Side-chain recognition between a minibinder and TusB

The binder covered a surface of the gammaproteobacterial sulfurtransferase complex subunit TusB where a helix bearing aromatic and small nonpolar side chains lay beside hydrophobic strand residues. Several acidic groups and an arginine lent the site a polar character as well. All structures and binding effects described here were computed, and none was measured.

The target sequence: MILHTVNKSPQNPALKTCLRVAAKDSAILLIEDGVYAALEGTELEGLRDHQVYALAPDVKARGILDKLSSQITLVDYAGFVVLTEQYDCVQSWY

The starting binder sequence: SEPALDAAADEVMDFMKEAVEEAKNAKDVDKTIKKIKKKLKKKLDKLRVETEKLGGDYATRTLLDVLGFVSGAEMKLKAIRKANN

This 85-residue minibinder met TusB with two of its helices. Helix 2 rested against the target's Tyr77 and Ala78, while helix 3 ran from the target's Glu32 and Arg62, across Phe80 and Val81, to Asp88. Each trial made one substitution in the running best, initially the starting design, and was judged against it.

1. Histidine was put in place of Met75, a residue of binder helix 3 that only grazed the target's Asp88. With this substitution, the modelled complex stayed about as stable as before, and methionine was retained. The histidine found no lasting partner, which suggested that little had been at stake in the exchange.

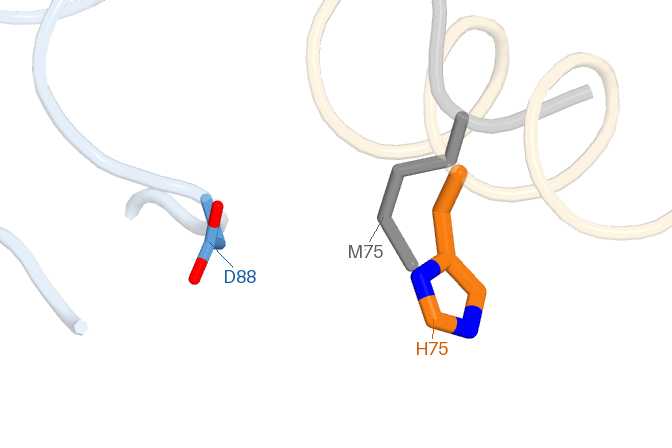
Histidine (orange) in place of the binder's Met75 (gray), with the target's Asp88 in blue. Throughout, dashed lines are the polar contacts of just the one model drawn; the text counts only contacts that most of the models share.

2. Aspartate was tried in place of Glu52, which lay on binder helix 2 against the target's Tyr77. Due to this substitution, the predicted interaction was undermined, and the starting design stood. The variant could not be placed reliably on the target. Aspartate kept the charge but was shorter and less suited to a helix, either of which may have mattered.

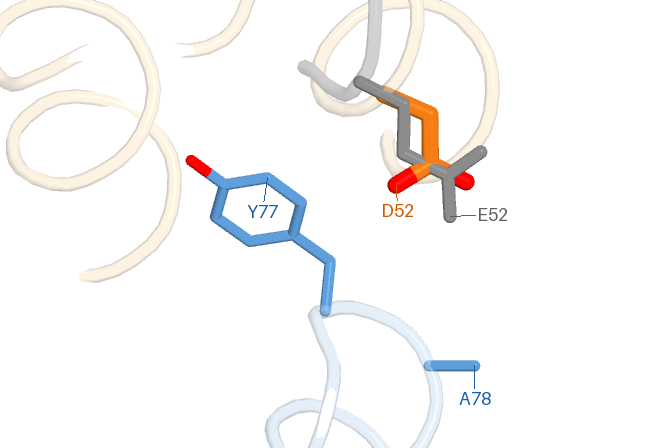
Aspartate in place of the binder's Glu52, with the target's Tyr77 and Ala78.

3. Leucine went in place of Arg61 on binder helix 3, where the arginine formed a salt bridge with the target's Glu32 and leaned on its Tyr94. For the leucine variant, the predicted affinity declined, so arginine stayed. No dependable binding geometry emerged, but the loss of a positive partner for the target's carboxylate was a plausible cause.

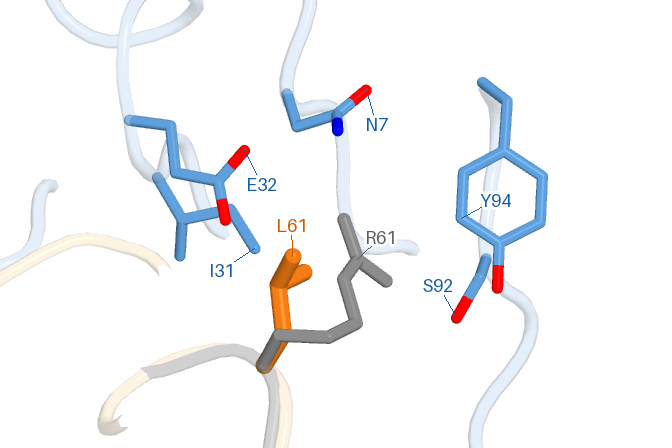
Leucine in place of the binder's Arg61, laid onto the earlier design's pose, with target residues including Glu32 and Tyr94.

4. Tyrosine was set in place of Arg48, which reached from binder helix 2 to the target's Tyr77 and Ala78. Introducing it brought a decline in computed binding, and it was set aside. The arrangement of the complex was uncertain, so it could only be supposed that a broad, rigid ring fitted poorly against the target's helix.

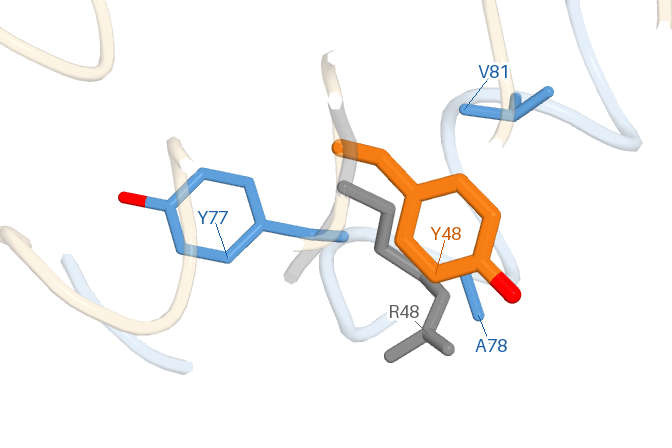
Tyrosine in place of the binder's Arg48, with the target's Tyr77, Ala78 and Val81.

5. Leucine was put in place of the same binder residue, Arg48, beside the target's Tyr77 and Ala78. Owing to this substitution, the modelled complex strengthened greatly, and the variant became the running best. Leucine kept both contacts and added the target's Val81, while the binder's Thr60 gained a hydrogen bond to the target's Asp58. A compact aliphatic group probably matched this largely nonpolar patch better than either a charged chain or an aromatic ring.

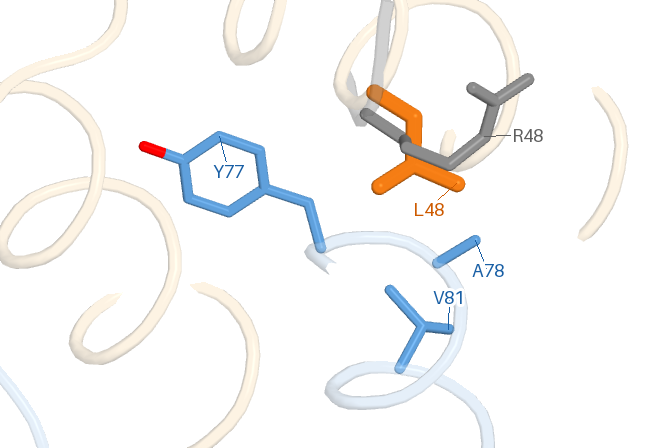
Leucine in place of the binder's Arg48, with the target's Tyr77, Ala78 and Val81.

6. Asparagine was tried in place of Asp57 on binder helix 3. The aspartate formed a salt bridge with the target's Arg62 but lay near two target acids, Glu32 and Asp58, touching the former. Due to the substitution, the predicted interaction was severely undermined, and aspartate was kept. Asparagine made only glancing contact with all three residues. The salt bridge was apparently worth more than any relief from like-charge repulsion.

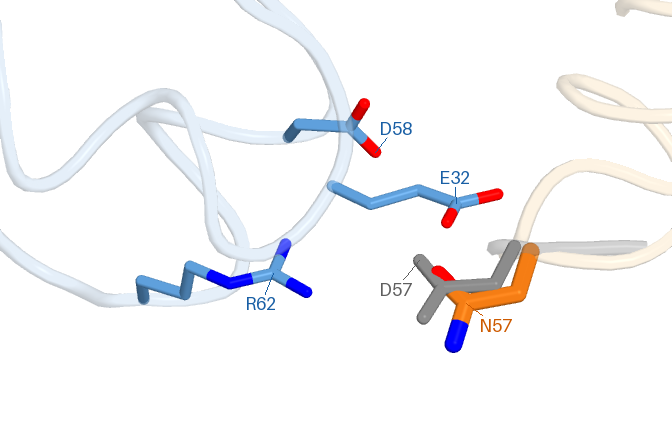
Asparagine in place of the binder's Asp57, with the target's Glu32, Asp58 and Arg62.

7. Lysine went in place of Glu18, a residue of binder helix 1 with no persistent target contact. For the lysine variant, the predicted affinity held steady, and the running best was unchanged. Lysine also stayed clear of TusB, so the reversed charge was presumably too remote to matter.

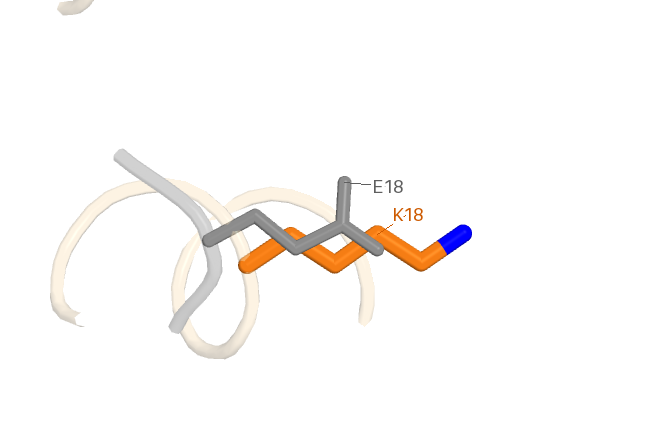
Lysine in place of the binder's Glu18, with no target residue near enough to be drawn.

8. Tryptophan was set in place of the binder's Glu52, which rested on the target's Tyr77. Introducing it produced no appreciable shift in computed binding, and glutamate remained. The indole merely brushed the tyrosine. Neither negative charge nor close packing seemed essential here, although the earlier aspartate trial, made before the binder carried Leu48, cautioned that not every replacement would serve.

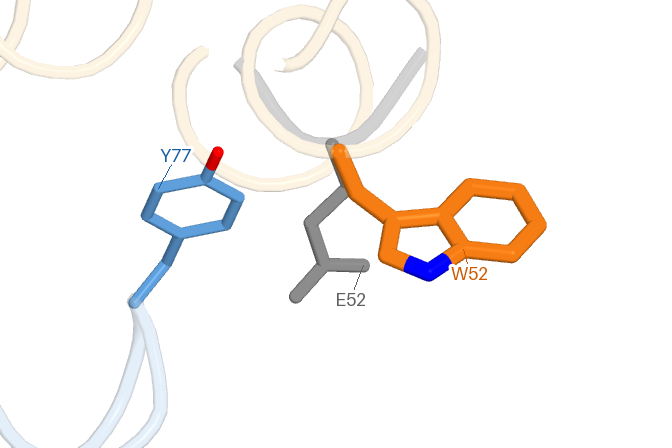
Tryptophan in place of the binder's Glu52, with the target's Tyr77.

9. Serine was put in place of Thr51, another residue of binder helix 2 that touched the target's Tyr77. Owing to this substitution, the modelled complex weakened sharply, and threonine was retained. Serine still met the ring, so the contacts alone did not explain the result. Threonine's extra methyl group may have made the fit closer.

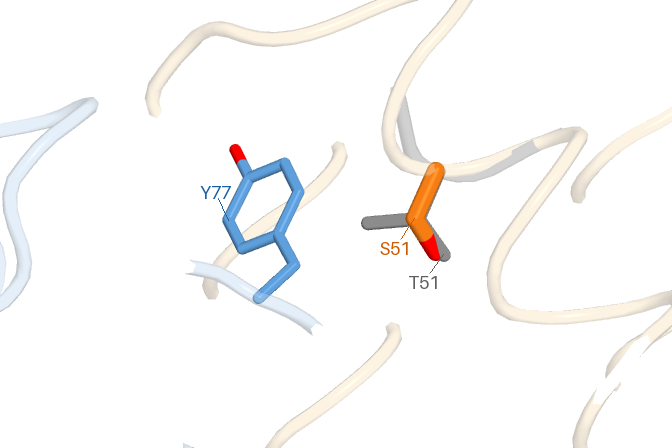
Serine in place of the binder's Thr51, with the target's Tyr77.

10. Tyrosine was tried in place of the binder's Asp57, the partner of the target's Arg62 and neighbour of its Glu32 and Asp58. Due to this change, the predicted interaction was badly undermined, and the variant was dropped. Tyrosine lay against Glu32 without replacing the salt bridge, and the binder's Thr60 lost its contact with the target's Ile31 and its hydrogen bond to Asp58. The bulky ring probably disturbed the local fit besides removing the charge.

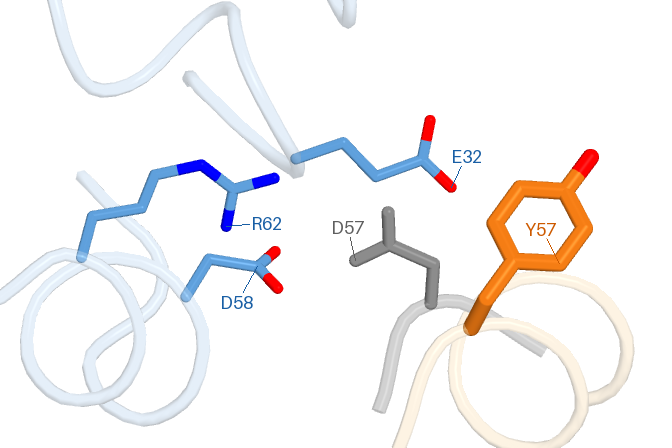
Tyrosine in place of the binder's Asp57, with the target's Glu32, Asp58 and Arg62.

11. Tyrosine went in place of Leu63, which sat on binder helix 3 against the target's Tyr77 and Phe80. For this variant, the predicted affinity declined steeply, so leucine stayed. The computation gave no trustworthy placement of the binder. A space bordered by two aromatic rings may have had no room for a third, particularly one bearing a hydroxyl.

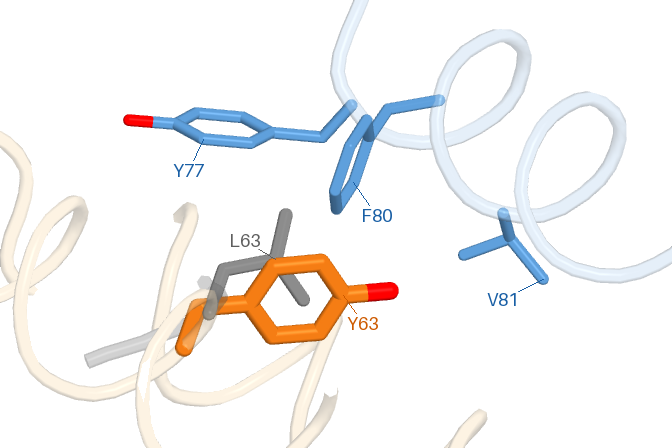
Tyrosine in place of the binder's Leu63, with the target's Tyr77, Phe80 and Val81.

12. Serine was set in place of the binder's Asp57, amid the target's Glu32, Asp58 and Arg62. Introducing it led to a large decline in computed binding, and aspartate was again kept. Serine formed a hydrogen bond to Glu32, but the salt bridge disappeared, as did the bond from the binder's Thr60 to the target's Asp58. Neutral replacements of three different sizes had now fared poorly, pointing to charge as the important property.

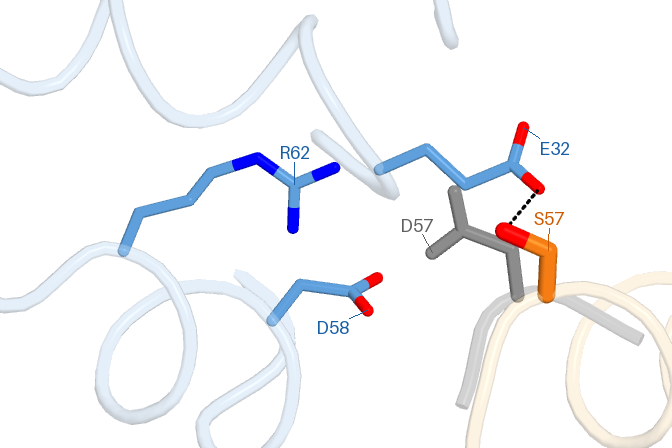
Serine in place of the binder's Asp57, with the target's Glu32, Asp58 and Arg62.

13. Arginine was put in place of Glu74, a residue of binder helix 3 that had no regular partner on the target. Owing to this substitution, the modelled complex strengthened, and Arg74 joined Leu48 in the running best. The arginine lay against the target's Glu85 and formed a salt bridge with it. The gain likely came from offering that acid a long, positive side chain where a like charge had been.

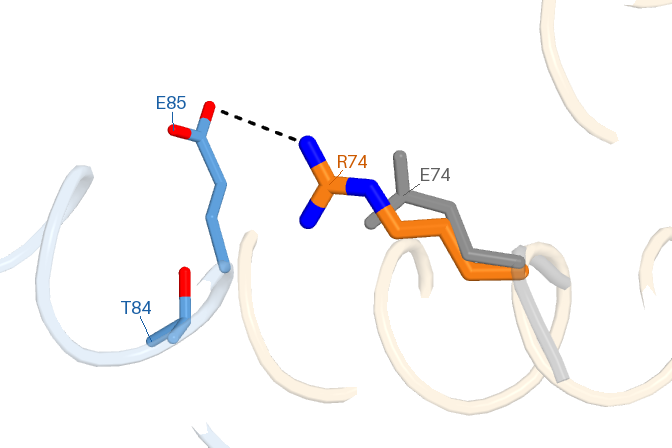
Arginine in place of the binder's Glu74, with the target's Thr84 and Glu85.

14. Lysine was tried in place of the binder's Leu48, which touched the target's Tyr77, Ala78 and Val81. Due to this substitution, the predicted interaction was greatly undermined, and leucine was retained. Lysine reached Ala78 and Val81 but not Tyr77, and the binder's Thr60 no longer pressed against the target's Asp58. Like arginine, a flexible charged chain seemed to cover this patch less well than a branched hydrocarbon.

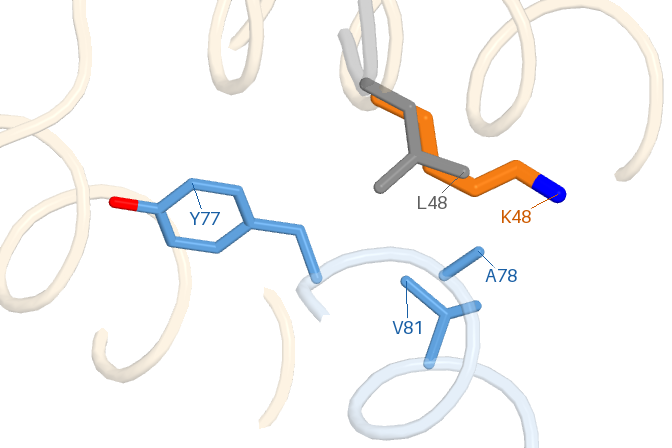
Lysine in place of the binder's Leu48, with the target's Tyr77, Ala78 and Val81.

15. Valine went in place of Thr60 on binder helix 3. The threonine nestled among the target's Ile31, Glu32, Leu55 and Asp58, with a hydrogen bond to the last of these. For the valine variant, the predicted affinity fell sharply, so threonine stayed. Valine touched the target's Ile31, Leu55 and Tyr77 but neither acid, and the binder's Asp57 lost its salt bridge to the target's Arg62. Since the two side chains were similar in shape, the missing hydroxyl was the likely cause.

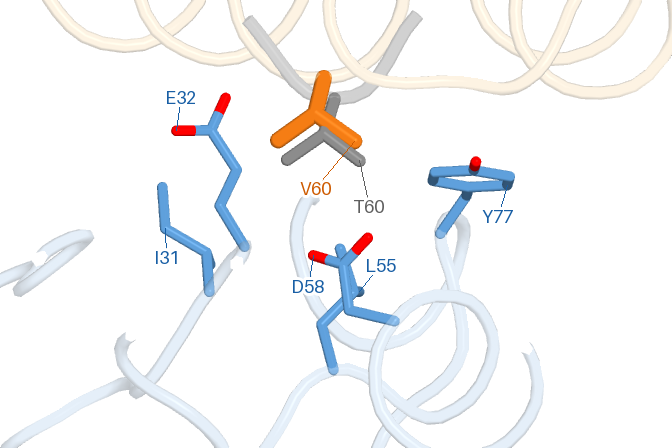
Valine in place of the binder's Thr60, with the target's Ile31, Glu32, Leu55, Asp58 and Tyr77.

16. Valine was set in place of Leu64, which extended from binder helix 3 to the target's Thr5 and Phe80. Introducing it left computed binding about where it had been, and it was not carried forward. Valine kept only the Phe80 contact, suggesting that reaching Thr5 offered little net benefit.

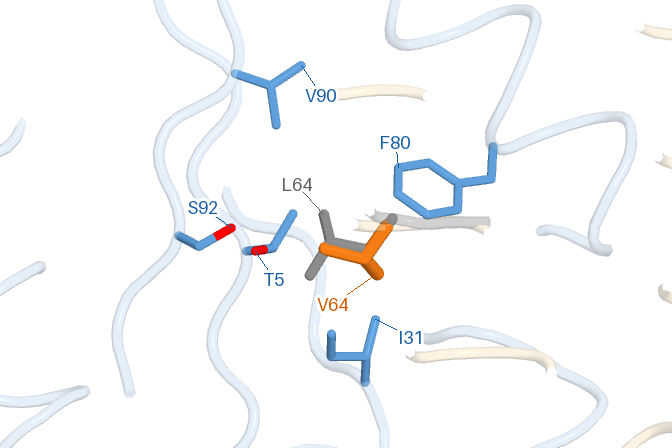
Valine in place of the binder's Leu64, with target residues including Thr5, Ile31 and Phe80.

17. Alanine was put in place of the binder's Leu64, still in contact with the target's Thr5 and Phe80. Owing to this substitution, the modelled complex strengthened, and the variant became the running best. Alanine touched Phe80 alone. Elsewhere, the binder's Met75 came to rest on the target's Cys89, and the binder's Asp57 ceased to touch the target's Glu32. Removing more bulk than valine had removed may have let the helix settle differently, perhaps helped by alanine's preference for helices.

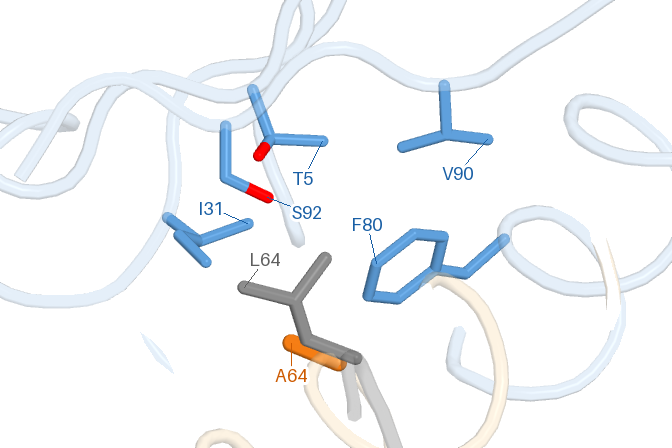
Alanine in place of the binder's Leu64, with target residues including Thr5, Ile31 and Phe80.

18. Glycine was tried in place of the binder's Ala64, whose methyl group met the target's Phe80. The predicted interaction was essentially undisturbed by this substitution, and alanine was kept. Glycine only skimmed the target's Phe80 and Tyr94, and the binder's Asp57 again touched the target's Glu32. Small size therefore seemed to matter more at this position than helix preference or any particular contact.

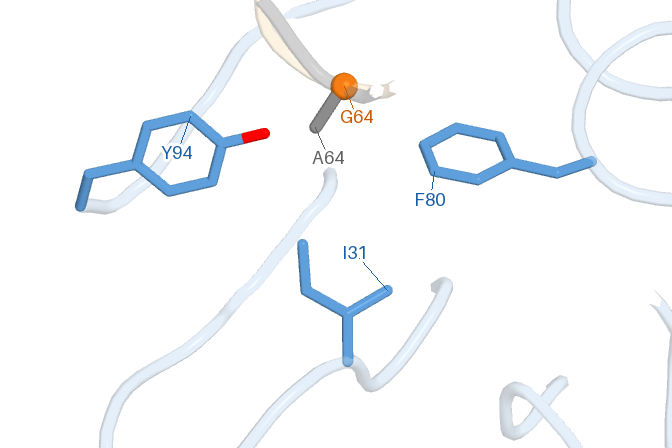
Glycine in place of the binder's Ala64, with the target's Ile31, Phe80 and Tyr94.

The best design of the series came from trial 17 and carried leucine in place of Arg48, alanine in place of Leu64 and arginine in place of Glu74. It ranked far above the start in predicted binding, and its interface was modelled with confidence.

The final binder sequence: SEPALDAAADEVMDFMKEAVEEAKNAKDVDKTIKKIKKKLKKKLDKLLVETEKLGGDYATRTLADVLGFVSGARMKLKAIRKANN

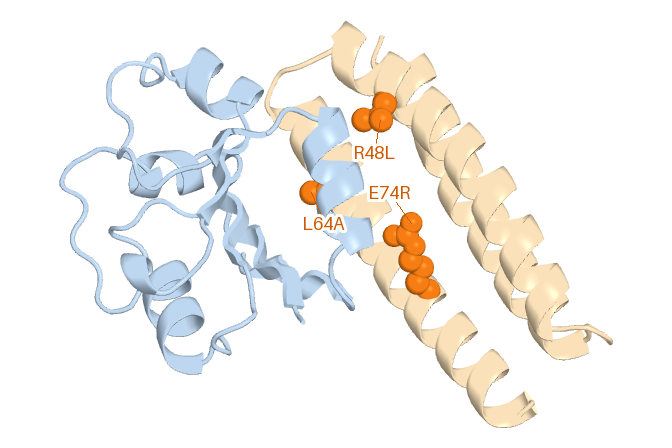
The whole final complex, with TusB in pale blue, the binder in pale orange and the side chains that differ from the start as orange spheres.

Against the target helix bearing Tyr77, Ala78, Phe80, Val81 and Thr84, the predictions favored aliphatic side chains of moderate size. The binder supplied Leu48, Leu63 and the untested Leu67, together with Thr51 against the tyrosine ring. At binder position 64, facing the target's Phe80, they favored a very small residue, with alanine and glycine about equal.

In the polar part of the site, the predictions favored specific partners: the binder's Asp57 for the target's Arg62, the hydroxyl of its Thr60 for the target's Asp58, and its Arg61 and Arg74 for the target's Glu32 and Glu85, respectively. The first two pairings appeared linked, since changing either binder residue could cost the other its bond. In the final model the binder's Ser71, Met75 and Lys78 also engaged the target's Val90, Cys89 and Asp88, respectively, although no trial isolated those contacts.

The choices to avoid in the binder, by these predictions, were a long positive side chain or tyrosine at position 48, tyrosine at 63, a neutral residue at 57 and leucine at 61. The same held for three seemingly conservative substitutions: serine in place of Thr51, aspartate in place of Glu52 and valine in place of Thr60. Overall, the predictions favored a close aliphatic fit without excess bulk, flanked by well-placed charges and a hydrogen-bonding hydroxyl.